User: The target is the bacterial nitrogen fixation protein NifQ.

Target sequence: MNTKKPYPYQQAYQQICELLLSYADKNEKSQALAHTIAHKSLLMNHLYEDMGLSSRQEMNTLMQEHFPRLAAQKPDNIRWKKYLYDTIGHVAPACDLCHDYDNCFDCRILQ

Starting minibinder: QSERKRRAKKVIFAVVDSFLADKGVKINDKYYDRIDEEIGRQFKKNGLNLTPKELRQAEIFGSGYFDKKKEAQ

Backbone model:
């Protein structure tokens, strides 16, 4: 039986969360935010939208406040969710172009 | 369904390819905002009435395609 391999949501969450926690220092608010961002990074909208923010600039400000050493490393020419996933070596569920995962644009927008 | 999907993807590819062709522009968050805005504009022009959720997913698809083509260069 040939079945599609499901997207590894648990692994992606853990890896993004661990990445962000390593930059959160001992700040409890930043640690809590790391968990929130790791969860929202699995969702299908723009990361800033799923975070309840109005713009990519607001997302940048939030990341600079809570993860300044990581924000200093991030190039200007890449979106935050793409950067996070590139860093851990995965493709975000929303950006998977019709591979073994059922969360692609074609499956969801055109039905 | 197949025809609607084909039309939508064609619009997205055309928009993103036009942005990829413009080599002299700094790529930043505002640049990605412009791609998103143009996708929405071209969907409306082509009579593809998308819900806000569908539009966001089209924008994500377009940005992903852009990133993939940019990285291949």
């Amino acid at each position: 039986m040939n079945t599609k391999k499901p997207y590894p949501y648990q692994q992606a969450y853990q890896q993004i969360c661990e990445l962000l926690l390593s930059y959160a220092d001992k700040n409890e608010k930043s640690q809590a935010l790391a968990h929130t961002i790791a969860h929202k990074s699995l969702l299908m909208n723009h990361l800033y939208e799923d975070m309840g923010l109005s713009s990519r600039q607001e997302m940048n400000t939030l990341m600079q406040e809570h993860f300044p050493r990581l924000a200093a490393q991030k190039p200007d020419n890449i979106r935050w969710k793409k950067y996070l996933y590139d860093t851990i070596g995965h493709v975000a569920p929303a950006c998977d172009l019709c591979h073994d995962y059922d969360n692609c644009f074609d499956c969801r927008i055109l039905q | 369904q197949s025809e609607r999907k084909r039309r939508a993807k064609k619009v997205i590819f055309a928009v993103v390819d036009s942005f990829l062709a413009d080599k002299g522009v700094k790529i930043n968050d505002k640049y990605y905002d412009r791609i998103d805005e143009e996708i929405g504009r071209q969907f409306k022009k082509n009579g593809l009435n998308l819900t806000p959720k569908e539009l966001r997913q089209a924008e994500i698809f377009g940005s992903g395609y852009f990133d993939k083509k940019k990285e291949a260069q």

The binding verdicts rest on predicted structures, so both are computed rather than measured.

Does p.Tyr32Asn with p.Lys70Thr make the binder less effective?

Model: Yes, it is predicted to be less effective, so the starting design stays. Binder Tyr32 originally rests against target Arg79, and binder Lys70 hydrogen-bonds to the backbone of target Asn77. The mutant has no reliable placement, perhaps because the shorter side chains cannot reach those partners.

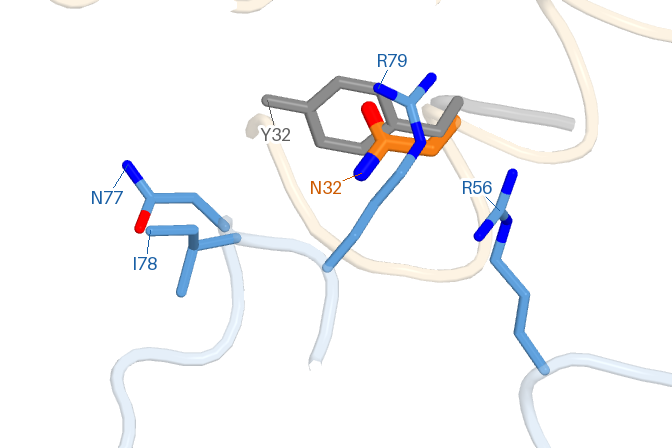
The p.Tyr32Asn site, with the old side chain gray, the new one orange, and target Arg56, Asn77, Ile78 and Arg79 blue. Dashes in these pictures mark polar contacts in a single prediction; a bond that most other predictions lack is treated as absent in the text.

User: What do p.Arg56Trp and p.Ile60Met together do to binding?

Model: They weaken predicted binding and are dropped. In the binder's third helix, Arg56 forms a salt bridge with target Glu49, while Ile60 lies against target Asn45, His46 and Ala94. Tryptophan removes the charge and methionine is more flexible. Either could hurt, but the mutant's position is uncertain.

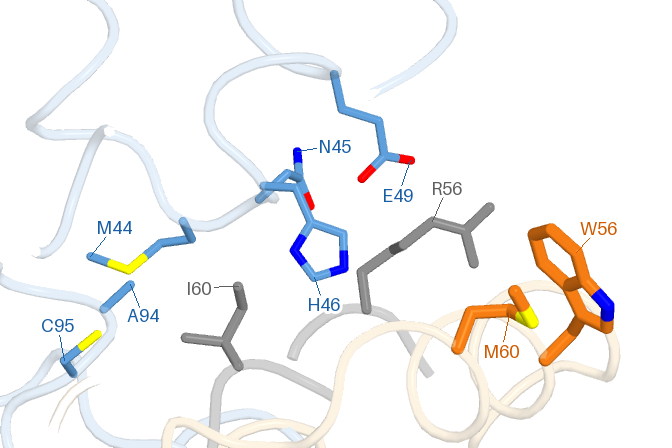
Mutations p.Arg56Trp and p.Ile60Met overlaid on the earlier pose, with target Asn45, His46, Glu49 and Ala94.

User: Is p.Gly64His tolerated without loss of affinity?

Model: Yes, and predicted affinity even improves greatly, making this the best design so far. Binder Gly64, in the third helix, only grazes target Arg79, whereas histidine meets target Ala94. The binder shifts, bringing its Tyr32, Tyr65 and Lys68 against target Ile78, Phe105 and Asp102, respectively. Histidine probably fills empty space, and replacing glycine may also steady the helix.

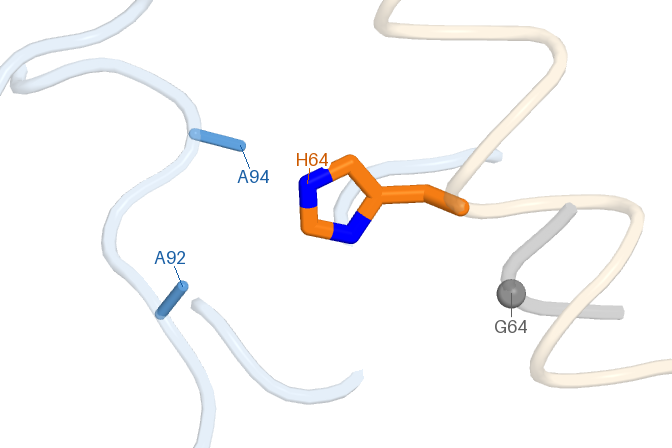
Mutation p.Gly64His with target Ala92 and Ala94.

User: Does adding p.Ile27Val and p.Lys68Gln make that design less effective?

Model: Yes, far less effective in the prediction, so neither is kept. The binder's loop residue Ile27 touches target Asn77, and its Lys68 lies against target Asp102 and Phe105. No dependable arrangement emerges for the mutant. Shortening the loop side chain or removing a positive charge near aspartate could be responsible.

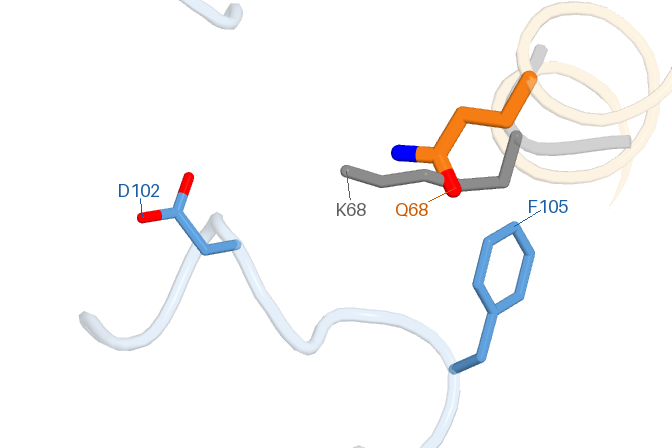
Mutation p.Lys68Gln with target Asp102 and Phe105.

User: What does p.Lys30His with p.Lys68Asn do to binding?

Model: It sharply weakens modelled binding, leaving the placement unresolved, and is discarded. Binder Lys30, in the second helix, has no consistent target partner. Suspicion therefore falls again on losing binder Lys68 beside target Asp102 and Phe105, though neither mutant isolates that change.

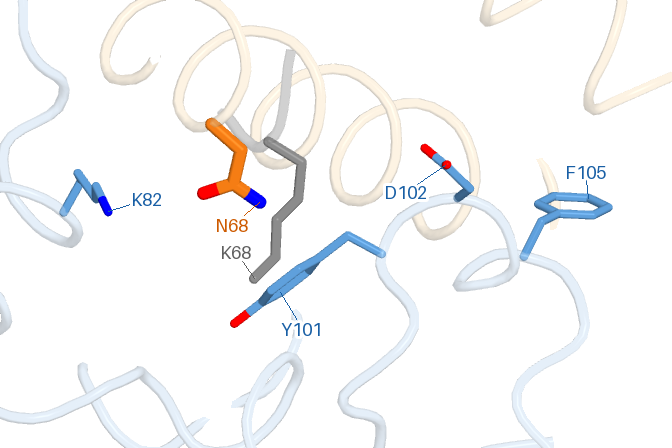
Mutation p.Lys68Asn with target Lys82, Tyr101, Asp102 and Phe105.

User: Are p.Phe13Leu and p.Tyr32Phe tolerated without loss of affinity?

Model: Yes, and computed affinity improves, so both join His64 in the best design so far. Binder position 13 makes no steady contact before or after. At position 32, losing the hydroxyl trades a hydrogen bond to the target's Asn77 backbone for packing against that residue, while contacts with target Arg56, Ile78 and Arg79 remain.

The binder also moves. Its Ala8 and Ile12 reach target Phe105, and its Arg56 reaches target His46. Its Tyr65 and Lys68 leave target Phe105, and Lys68 also leaves target Asp102. A plain ring may fit better, but the credit belongs to the pair.

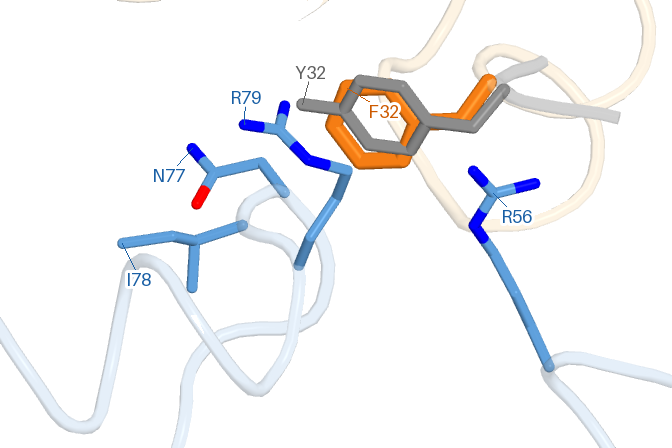
Mutation p.Tyr32Phe with target Arg56, Asn77, Ile78 and Arg79.

User: Do p.Lys5Val and p.Phe32Tyr render the binder less effective?

Model: Yes, it is expected to bind much less well, and both are dropped. Lys5, in the binder's first helix, touches target Phe105, but valine finds no lasting partner. Binder Tyr32 keeps only target Arg79. As the pose changes, binder Ser63 meets target Arg79, but the contacts just gained by binder Ala8, Ile12 and Arg56 disappear. Either mutation could contribute.

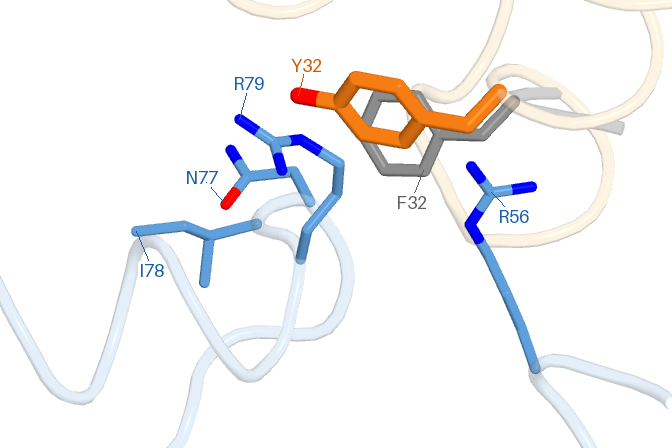
Mutation p.Phe32Tyr with target Arg56, Asn77, Ile78 and Arg79.

User: What do p.Asp36Ile and p.Glu54Arg do to binding?

Model: They greatly weaken predicted binding and are not kept. Binder Asp36, in the second helix, forms a salt bridge with target Arg56, while binder Glu54 merely brushes target Phe105. The mutant cannot be placed reliably. Putting a hydrocarbon beside the target's arginine is a plausible cause, though the charge reversal at 54 may also matter.

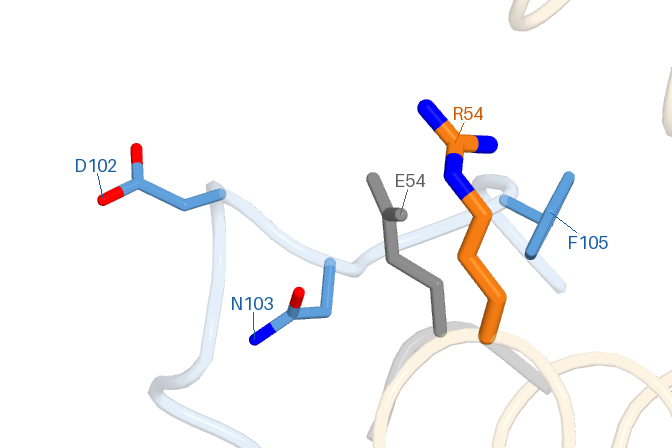
Mutation p.Glu54Arg overlaid on the earlier pose, with target Asp102, Asn103 and Phe105.

User: Is p.His64Val with p.Asp67Lys tolerated?

Model: No, much of the predicted affinity is lost, so the pair is rejected. Binder His64 only skims target Ala94 at this stage, while binder Asp67 pairs with target Arg79 and touches target Lys82. The new geometry is uncertain, but lysine would probably repel those positive neighbours, and valine generally suits helices poorly.

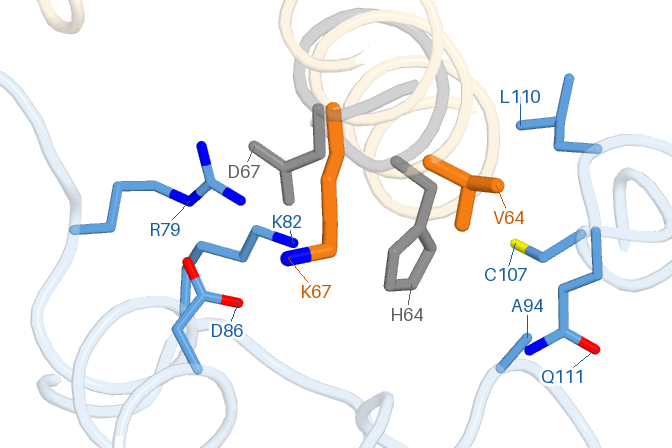
Mutations p.His64Val and p.Asp67Lys overlaid on the earlier pose, with target Arg79, Lys82, Asp86 and Ala94.

User: Does p.Ile60Val make the binder less effective?

Model: No, it is predicted to be about equally effective, and Ile60 stays. Isoleucine contacts target Asn45 and His46, while the smaller valine keeps only Asn45. The binder shifts, and its Arg56 loses target His46, but its Ser63 and His64 gain target Arg79 and Ala92, respectively. These changes may offset each other.

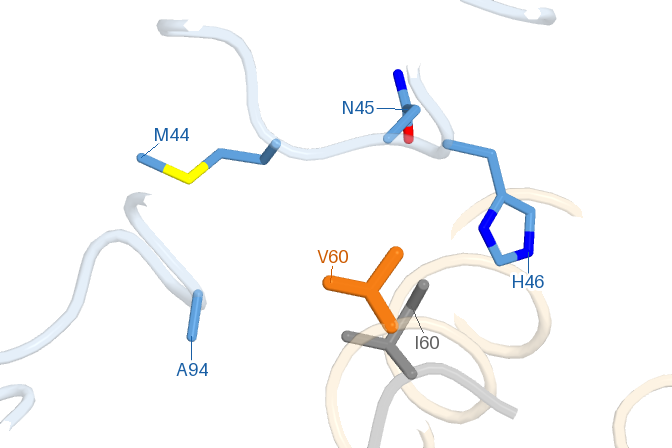
Mutation p.Ile60Val with target Met44, Asn45, His46 and Ala94.

User: What do p.Phe32Tyr and p.Lys53Asn do to binding?

Model: They weaken computed binding severely and are discarded. Binder position 53 has no stable contact either way. Binder Tyr32 retains target Arg56 and Arg79 but loses Asn77 and Ile78. The binder's Arg56 gains packing and a hydrogen bond with target Asn45, but loses target His46 and its salt bridge to target Glu49. Both returns to tyrosine fare poorly, suggesting that the hydroxyl fits badly, although each comes with another mutation.

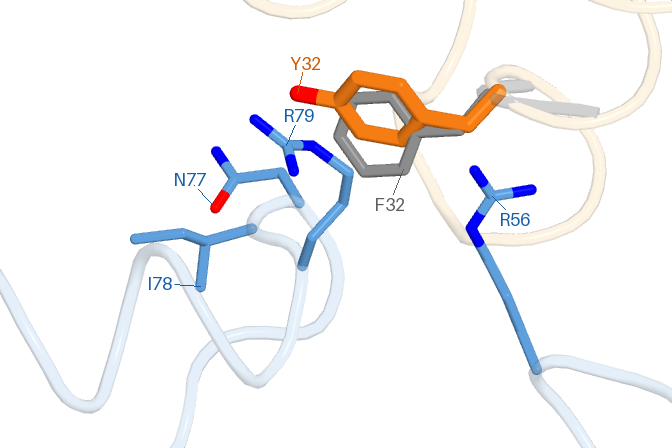
Mutation p.Phe32Tyr beside target Arg56, Asn77, Ile78 and Arg79.

User: Is p.Ile60Val tolerated alongside p.Asp67Ser?

Model: No, predicted affinity falls steeply, and neither is kept. Binder Val60 still touches target Asn45 and His46. Binder Ser67 stays against target Lys82 but lacks the salt bridge to target Arg79. As with valine alone, binder Ser63 gains target Arg79 and binder Arg56 loses target His46. Since valine alone is about neutral, the missing charge at 67 is the likely cause.

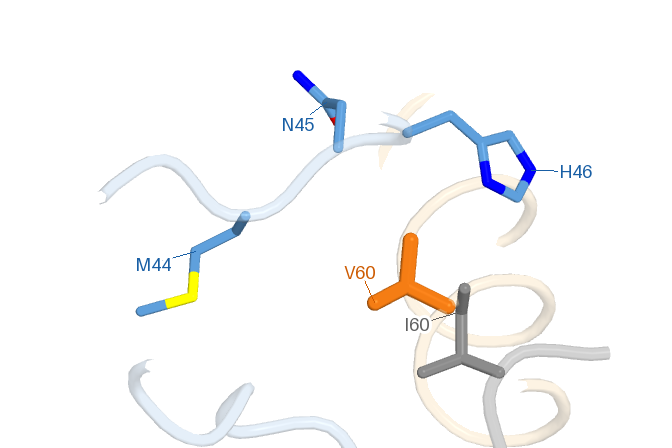
Mutation p.Ile60Val with target Met44, Asn45 and His46.

User: Do p.Asp33Asn and p.Arg56Leu render the binder less effective?

Model: Yes, far less effective as modelled, so both are dropped. Binder Asp33 forms a salt bridge with target Arg56, while the binder's own Arg56 pairs with target Glu49 and touches target His46. Neutral replacements can make neither bridge, which may explain why no trustworthy pose emerges.

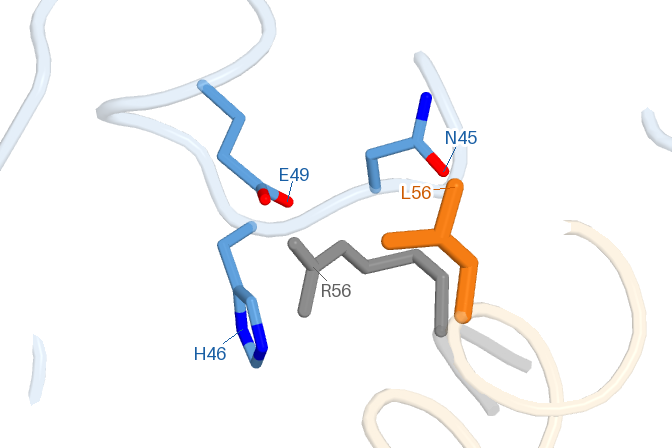
Mutation p.Arg56Leu overlaid on the earlier pose, with target Asn45, His46 and Glu49.

User: What does p.Lys53Arg do to binding?

Model: Nothing notable; predicted binding holds steady, and Lys53 stays. The swap preserves the charge at this third-helix position, and neither side chain consistently reaches the target.

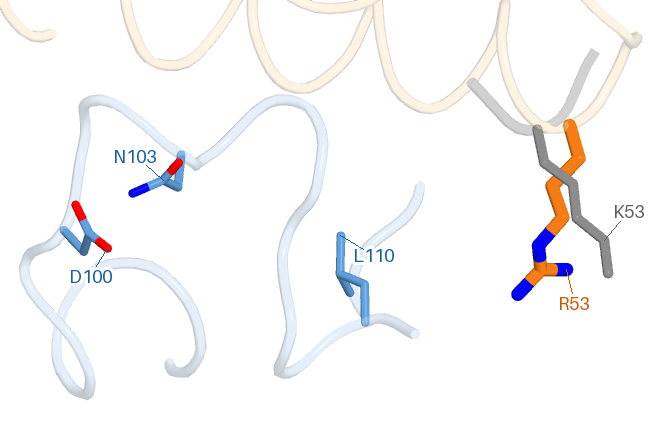
Mutation p.Lys53Arg with target Asp100, Asn103 and Leu110.

User: Is p.Phe32Asn tolerated without loss of affinity?

Model: No, expected affinity drops sharply, so Phe32 stays. Its ring spans target Arg56, Asn77, Ile78 and Arg79, whereas the mutant has no convincing placement. This single change shows that the position matters, probably because a small polar amide cannot replace the ring's broad packing surface.

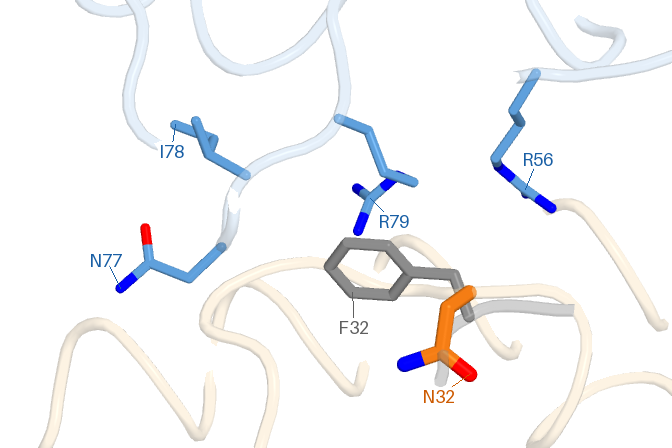
Mutation p.Phe32Asn overlaid on the earlier pose, with target Arg56, Asn77, Ile78 and Arg79.

User: Do p.Asp36Gln and p.Ser63Glu make the binder less effective?

Model: No, it is predicted to be more effective, and becomes the best design so far. Binder Gln36 replaces the salt bridge to target Arg56 with hydrogen bonds to target His46, Tyr48 and Arg56, and also leans on His46. Binder Ser63 scarcely reaches target Arg79, but the longer glutamate lies against it, forms salt bridges with it and target Arg56, and hydrogen-bonds to target His46. Binder Arg56 also gains contact with target Asn45. Glu63 may take over the charge pairing from position 36, though neither mutation is tested alone.

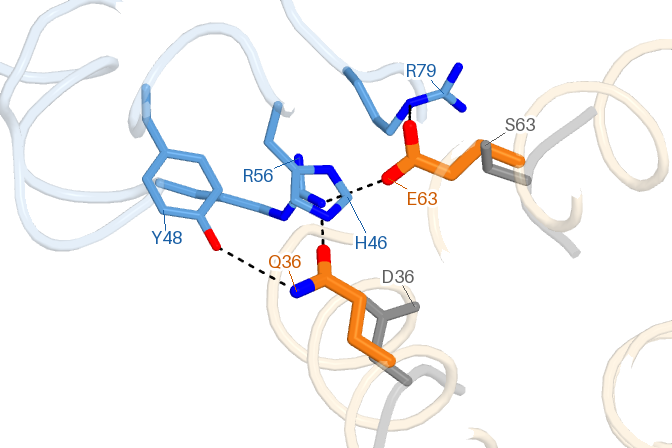
Mutations p.Asp36Gln and p.Ser63Glu with target His46, Tyr48, Arg56 and Arg79.

User: Which design is best overall, and what does this target want?

Model: That last mutant is best, with far better predicted binding than the start and a confidently modelled interface. It carries p.Phe13Leu, p.Tyr32Phe, p.Asp36Gln, p.Ser63Glu and p.Gly64His.

Final sequence: QSERKRRAKKVILAVVDSFLADKGVKINDKYFDRIQEEIGRQFKKNGLNLTPKELRQAEIFGEHYFDKKKEAQ

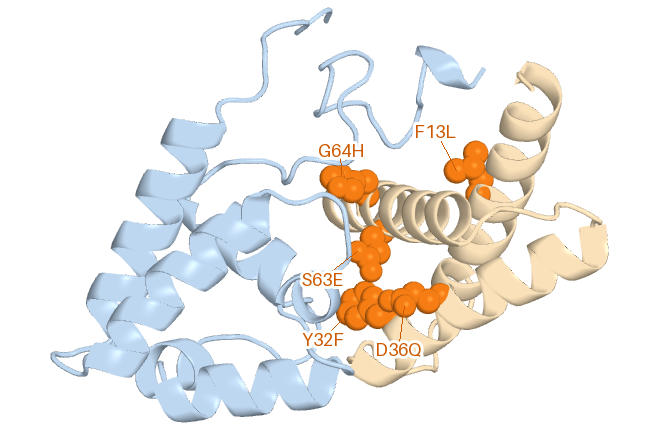
The final complex, with the target pale blue, the binder pale orange and side chains that differ from the start as orange spheres.

The predictions favor phenylalanine at binder position 32, against target Arg56 and Asn77 through Arg79, and histidine at 64, against target Ala94 and the Ala92 backbone. They favor acidic binder residues at 33, 63 and 67 facing the target's Arg56 and Arg79, with a hydrogen-bonding glutamine at 36 alongside Glu63. Binder Arg56 complements target Glu49, and isoleucine or valine at binder position 60 suits the surface around target Asn45.

They argue against asparagine at binder position 32 and glycine at 64. With less certainty, because those mutations come in pairs, they also disfavor tyrosine at 32, a hydrophobic residue at 36, and losing the acid at 33 or 67 or the positive charge at 56 or 68.